The target is a DUF6984 family protein from Aureibaculum, or possibly one domain of it: MKPIRDLTKEEIELTTYLLSLIPEFDVEIPKKAWTMDDEEMGSISFDLEGKAEFGEVLIQAEYEDTDGVTVLITLTEDKGGNLFELDFWKTDFTKLIEYPKPEKINQENDNN

The starting design was a 77-residue minibinder: EKRERIKRYRKIFWLLRRRLRKSKNKEIGIAVNAFALAIRDNGESDDIIREVLRDIIKLLKDSGLYEIVEEVLEILR

Computed backbone of the complex, before any changes:
Amino acid sequence: MKPIRDLTKEEIELTTYLLSLIPEFDVEIPKKAWTMDDEEMGSISFDLEGKAEFGEVLIQAEYEDTDGVTVLITLTEDKGGNLFELDFWKTDFTKLIEYPKPEKINQENDNN
Amino acid sequence: EKRERIKRYRKIFWLLRRRLRKSKNKEIGIAVNAFALAIRDNGESDDIIREVLRDIIKLLKDSGLYEIVEEVLEILR
């Protein structure tokens, strides 16, 4: 069973920030998610029932963890236009040390 | 044209991420990471992005992951 839980304050802040970077995208942030089994990289899924399908990548960003390793962040939507996953991929495949605050985020190219 | 191709590359990256999320194959993981960074920079030529993707396809084949290869090729057309 998926360990469904409330989003943390940090997850809400990061998701809110990322959505603010997407012009004309007005989607409500879900109150619950589940932590994906990905070596403690911190990825969460908003697909509580496991029935949604990946639709599109909304935004990609990055930050540097405290160990100097780059972490790639991907926010996606499902085919219904709802948030799907907030994914973290740490580039040396180790666990996340520090969850990013918005001010540490570097947006990918095409910042417009 | 270019924007549609970049969208397809991003979709391929996400497919690889999902299908390989629990994989411990470091070589494939490194290649997928390089693919993501090549797409991110957008200043890389399509040649670089295509070369990295071709390397990923070879690694997938060498690992017997033919279903993932078929899915990637379907997105490419």
């Amino acid at each position: 069973m998926k360990p469904i839980r409330d989003l943390t304050k940090e997850e809400i802040e990061l998701t809110t920030y990322l959505l603010s970077l997407i012009p004309e995208f007005d989607v409500e942030i879900p109150k619950k998610a589940w932590t994906m089994d990905d070596e403690e990289m911190g990825s969460i899924s908003f697909d509580l029932e496991g029935k949604a399908e990946f639709g599109e990548v909304l935004i990609q960003a990055e930050y540097e963890d405290t160990d100097g390793v780059t972490v790639l962040i991907t926010l996606t939507e499902d085919k219904g236009g709802n948030l799907f996953e907030l994914d973290f991929w740490k580039t040396d495949f180790t666990k996340l040390i520090e969850y990013p605050k918005p001010e540490k985020i570097n947006q990918e190219n095409d910042n417009n | 044209e270019k924007r549609e191709r970049i969208k397809r590359y991003r979709k391929i990256f996400w497919l690889l991420r999902r299908r390989l999320r629990k994989s411990k194959n470091k070589e494939i993981g490194i290649a997928v990471n390089a693919f993501a960074l090549a797409i991110r920079d957008n200043g890389e030529s399509d040649d670089i992005i295509r070369e990295v993707l071709r390397d990923i396809i070879k690694l997938l084949k060498d690992s017997g992951l033919y279903e993932i290869v078929e899915e990637v090729l379907e997105i490419l057309r």

The site combined strands with neighboring loops. The binder's first helix lay against target F54, T74, T76, W89 and the acidic E85 and D87. The loop after it faced target D37, D38 and E39, and the second helix reached target L72, T91, F93 and E62. Nothing was tested in the laboratory, so all structures and binding effects here are model predictions.

The first step, K22R, was disfavored by the calculation. The binder's loop lysine had formed a salt bridge with target D37. Arginine preserved the charge, but the variant had no reliable pose, leaving the cause unknown.

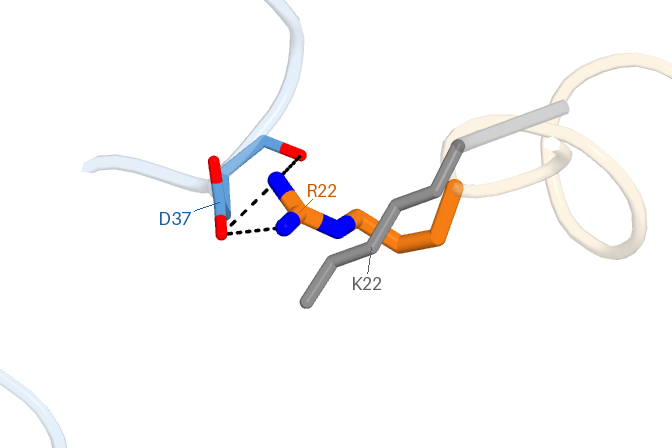
K22R beside target D37, with the old side chain in gray, the new one in orange and the target in blue. Only one of the repeated predictions is pictured each time, with dashes for its possible hydrogen bonds; some don't hold up in repeat predictions, and the text doesn't count them.

R10Q, W14Y and G29R together gave much higher predicted affinity and were carried into the working design. In the first helix, Q10 hydrogen-bonded to target E108, while Y14 kept much of the tryptophan's packing and added a hydrogen bond to target E85. In the second, R29 lay against target F93 and paired with target E39. These polar contacts plausibly suited an acidic surface, though no replacement can be credited individually.

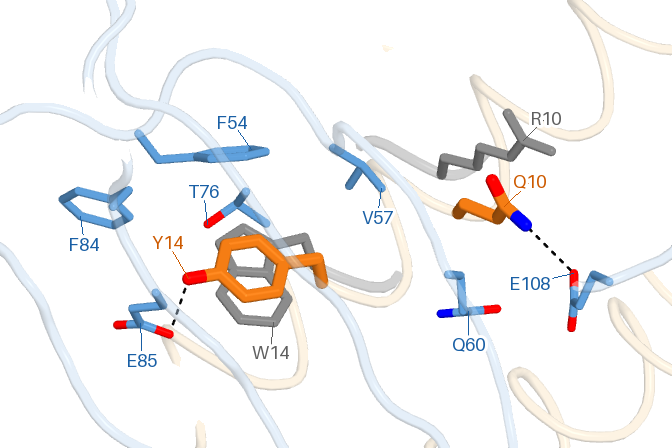
W14Y and R10Q with target F54, V57, Q60, T76, E85 and E108.

Combining K2M, K11Q and E44Q lowered predicted affinity. Binder positions 2 and 44 had only grazed the target. Q11 still rested on target F54 but lost the lysine's salt bridge to target E56 and hydrogen bond to the target's G55 backbone, the likeliest cost.

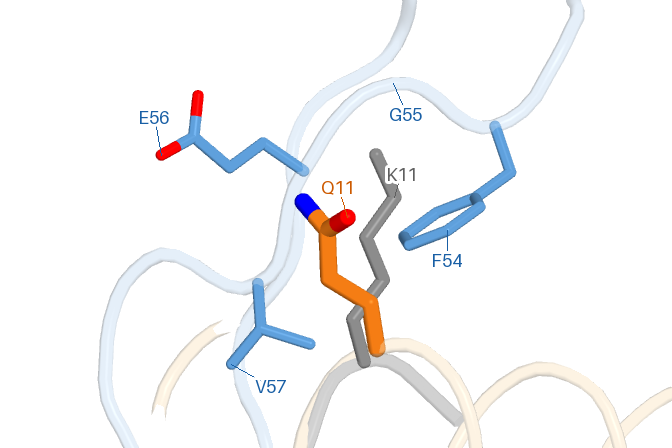
K11Q with target F54, G55, E56 and V57.

L37F was predicted to be advantageous and was kept. In the second helix, leucine had scarcely reached target T91, whereas the larger ring packed against it. Binder F13 also gained contact with target Q60 and L72, suggesting a snugger fit.

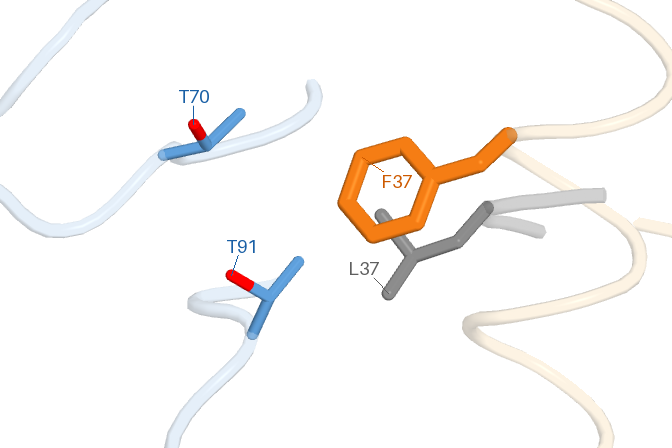
L37F near target T70 and T91.

The pair F13L and L15I was predicted to be severely damaging. Binder F13 had lain against target Q60, L72 and W89, but leucine only brushed Q60, and binder R17 lost its salt bridge to target D38. I15 gained contact with target F54, apparently too little to compensate.

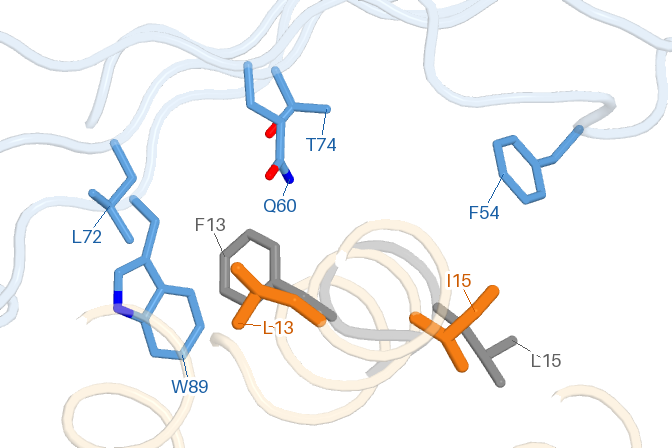
F13L and L15I with target F54, Q60, L72 and W89.

With A36F, predicted affinity was lower. The second-helix alanine had hardly touched target L72. The new ring packed against it and target Q60, but binder F13 lost contact with target W89, so one contact may have come at another's expense.

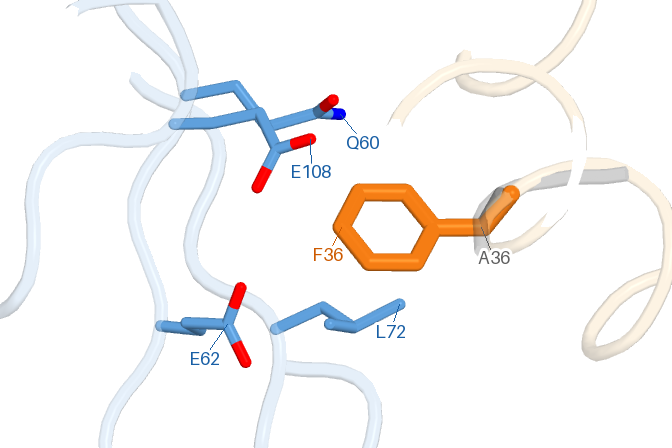
A36F near target Q60, E62 and L72.

The calculation strongly disfavored F13Y with N33A. Y13 retained the phenylalanine's partners, while A33, in the second helix, gave up hydrogen bonds to target W89 and the target's T91 backbone. That loss was a plausible cause, although burying the tyrosine hydroxyl could also have been costly.

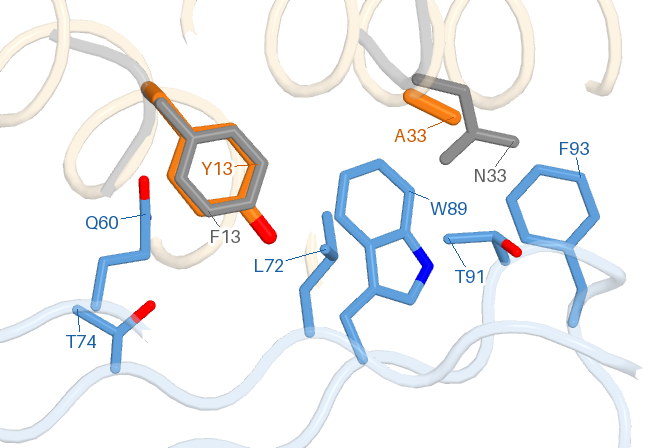
F13Y and N33A with target Q60, L72, W89, T91 and F93.

I48L was predicted to be tolerated, with little change, and was not adopted. Neither side chain at this third-helix position made lasting contact with the target.

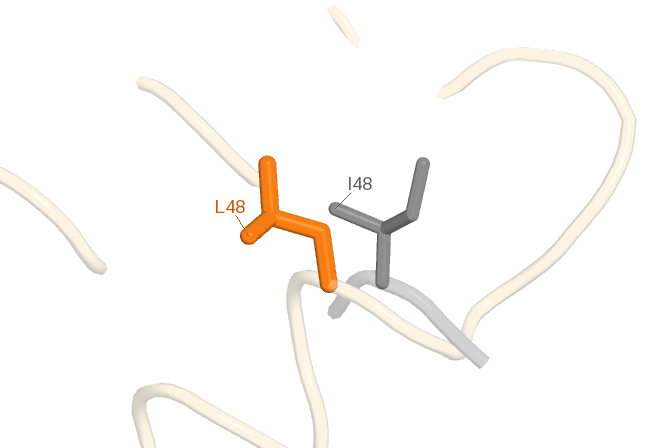
I48L, with no target residue close enough to be drawn.

R40A was predicted to be damaging. From the second helix, the arginine had formed a salt bridge with target E62 and lain along target E108. Alanine lacked both charge and reach, which probably explained the decline.

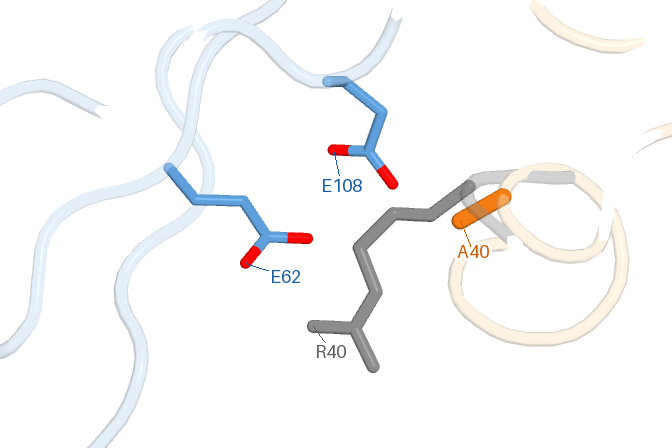
R40A with target E62 and E108.

Predicted affinity also fell with K11R. Arginine reproduced the lysine's interactions with target F54, G55 and E56, so the contacts offered no explanation.

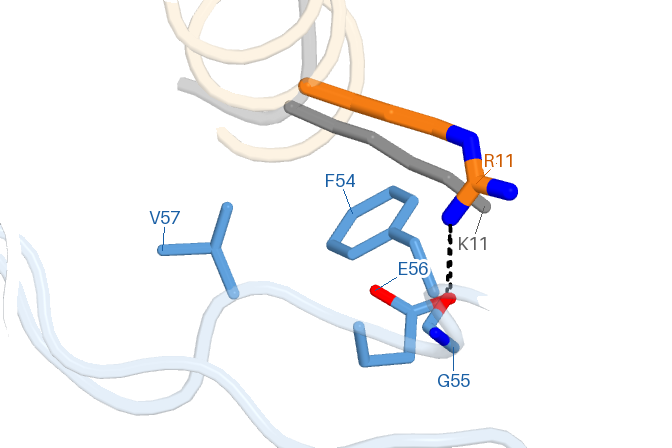
K11R with target F54, G55, E56 and V57.

K11E, R21W and N33L together were heavily disfavored by the calculation, which found no dependable pose. Binder R21 had reached from the loop to form salt bridges with target D38, E85 and D87, which tryptophan cannot do. The step also reversed a charge that had faced target E56 and removed the hydrogen-bonding amide of binder N33. Any of these could have mattered.

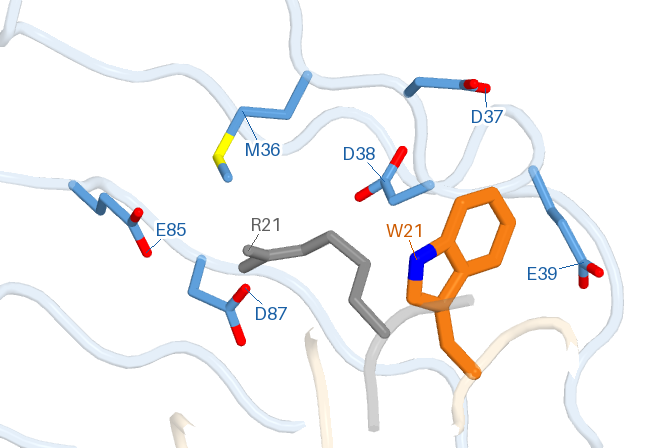
R21W with target M36, D38, E85 and D87.

R18Y, R21A and A36K gave far lower predicted affinity, again with an uncertain pose. Binder R18 and A36 had made only marginal contact, so losing the salt bridges of R21 was the obvious suspect, though its effect was not isolated.

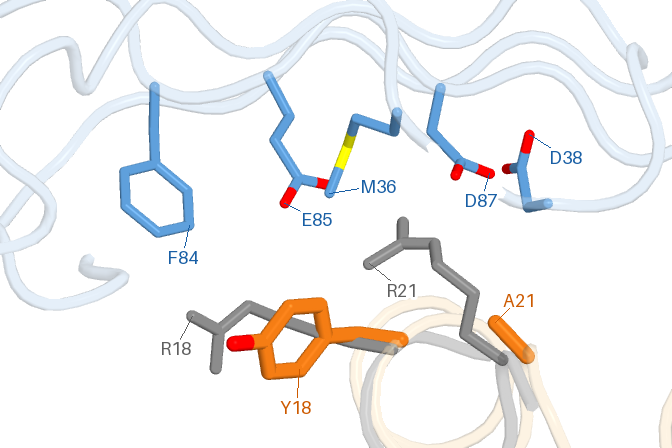
R21A and R18Y, laid onto the earlier design's pose, with target D38, F84, E85 and D87.

Pairing I6K with R40K was predicted to be very damaging. Binder position 6, in the first helix, stayed at the fringe of the interface, and K40 kept the salt bridge to target E62. Binder F13 and I30 lost contact with target Q60 and F93, respectively, but this hardly explained so large a drop.

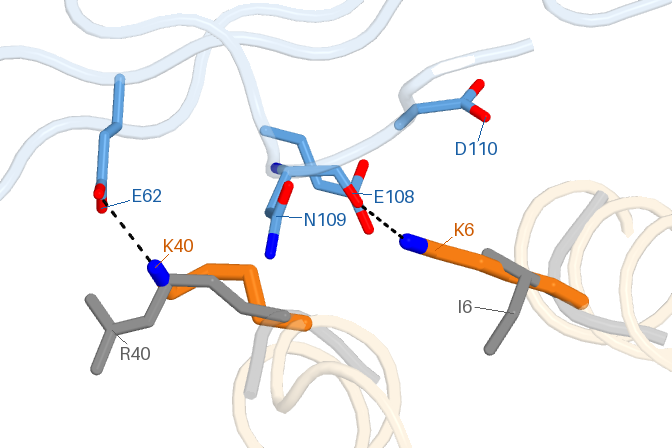
R40K and I6K with target E62, E108, N109 and D110.

Predicted affinity dropped sharply with F13Q, Y14L and R21K. Q13 lost the ring's packing against target L72 and W89, and L14 could not hydrogen-bond to target E85. K21 found new partners, including target S43, and still paired with target D38 and D87, but no longer with E85. Removing two aromatic rings and both links to E85 probably outweighed the gains.

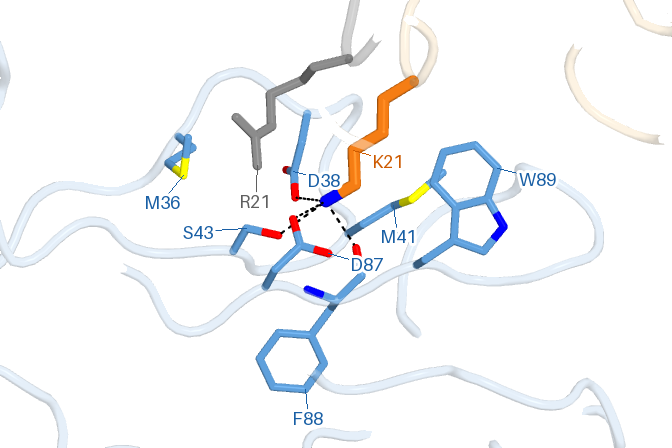
R21K with target D38, M41, S43, D87, F88 and W89.

V32L with A36F was favored by the calculation and became the working design. In the second helix, L32 reached target F93, which valine had not. F36 now packed against target T70, L72, W89 and T91, and binder F13 kept its contact with W89. Since A36F alone had been disfavored on the same background, L32 made the difference, perhaps by helping the ring settle differently. V32L was not tried alone.

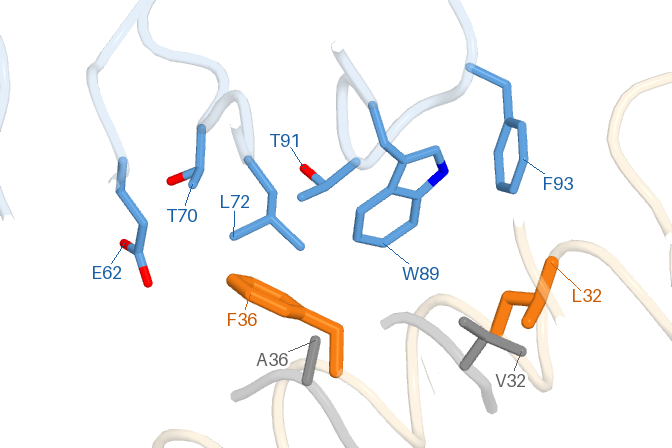
A36F and V32L with target T70, L72, W89, T91 and F93.

K2L left predicted affinity essentially unchanged and was not kept. The lysine, near the start of the first helix, had only skimmed target N112, and leucine made no persistent contact, so little was at stake.

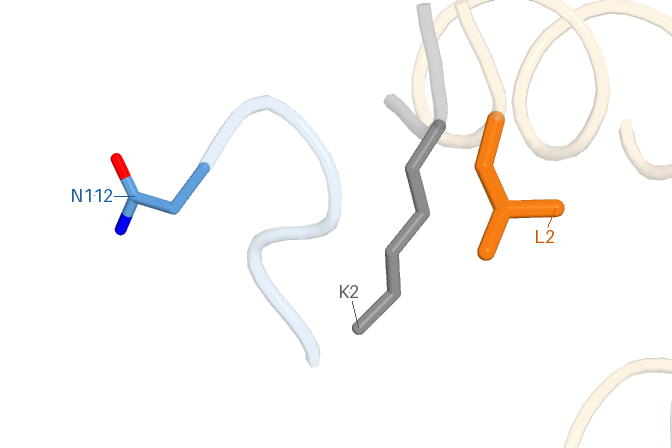
K2L near target N112.

R29I with R40L was predicted to be highly damaging. I29 packed against target W89 and F93, and L40 against target E108, but the salt bridges to target E39 and E62 were gone. Hydrophobic contact appeared to be a poor substitute for charge pairing here.

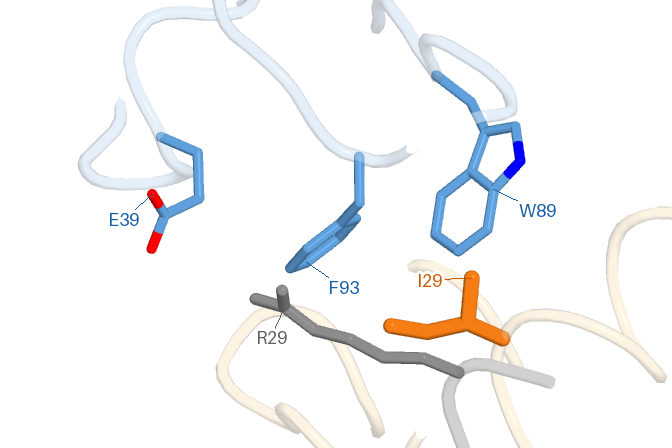
R29I with target E39, W89 and F93.

The best design carried R10Q, W14Y, G29R, V32L, A36F and L37F, and had a confidently modelled interface and much higher predicted affinity than the start: EKRERIKRYQKIFYLLRRRLRKSKNKEIRIALNAFFFAIRDNGESDDIIREVLRDIIKLLKDSGLYEIVEEVLEILR

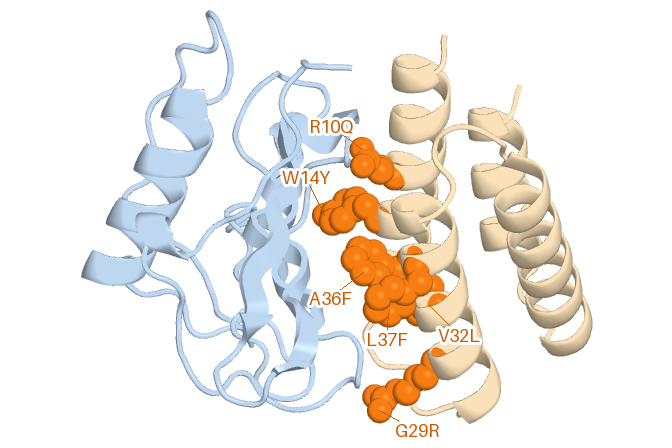
The final complex, with the target in pale blue, the binder in pale orange and the side chains that differ from the start as orange spheres.

For this target, the predictions favor a binder that combines aromatic packing with well-placed positive charges. Binder F13 and F36 covered target L72 and W89, with F36 favored only alongside L32, which rested on target F93. Binder F37 packed against target T91, whose backbone hydrogen-bonded to binder N33. Binder Y14 supplied a ring against target F54 and a hydroxyl for target T76 and E85, while binder Q10 lay against target Q60.

Around this core, the favored design placed R17 and R21 against the target's D38, E85 and D87 cluster, K11 against target E56, K24 and R29 against target E39, and R40 against target E62. The predictions argue against removing the tested charges, giving up the rings at binder positions 13 and 14, or losing the amide at 33, although most of that evidence came from combined replacements. They also caution against treating lysine and arginine as interchangeable, since every variant containing such a swap was disfavored.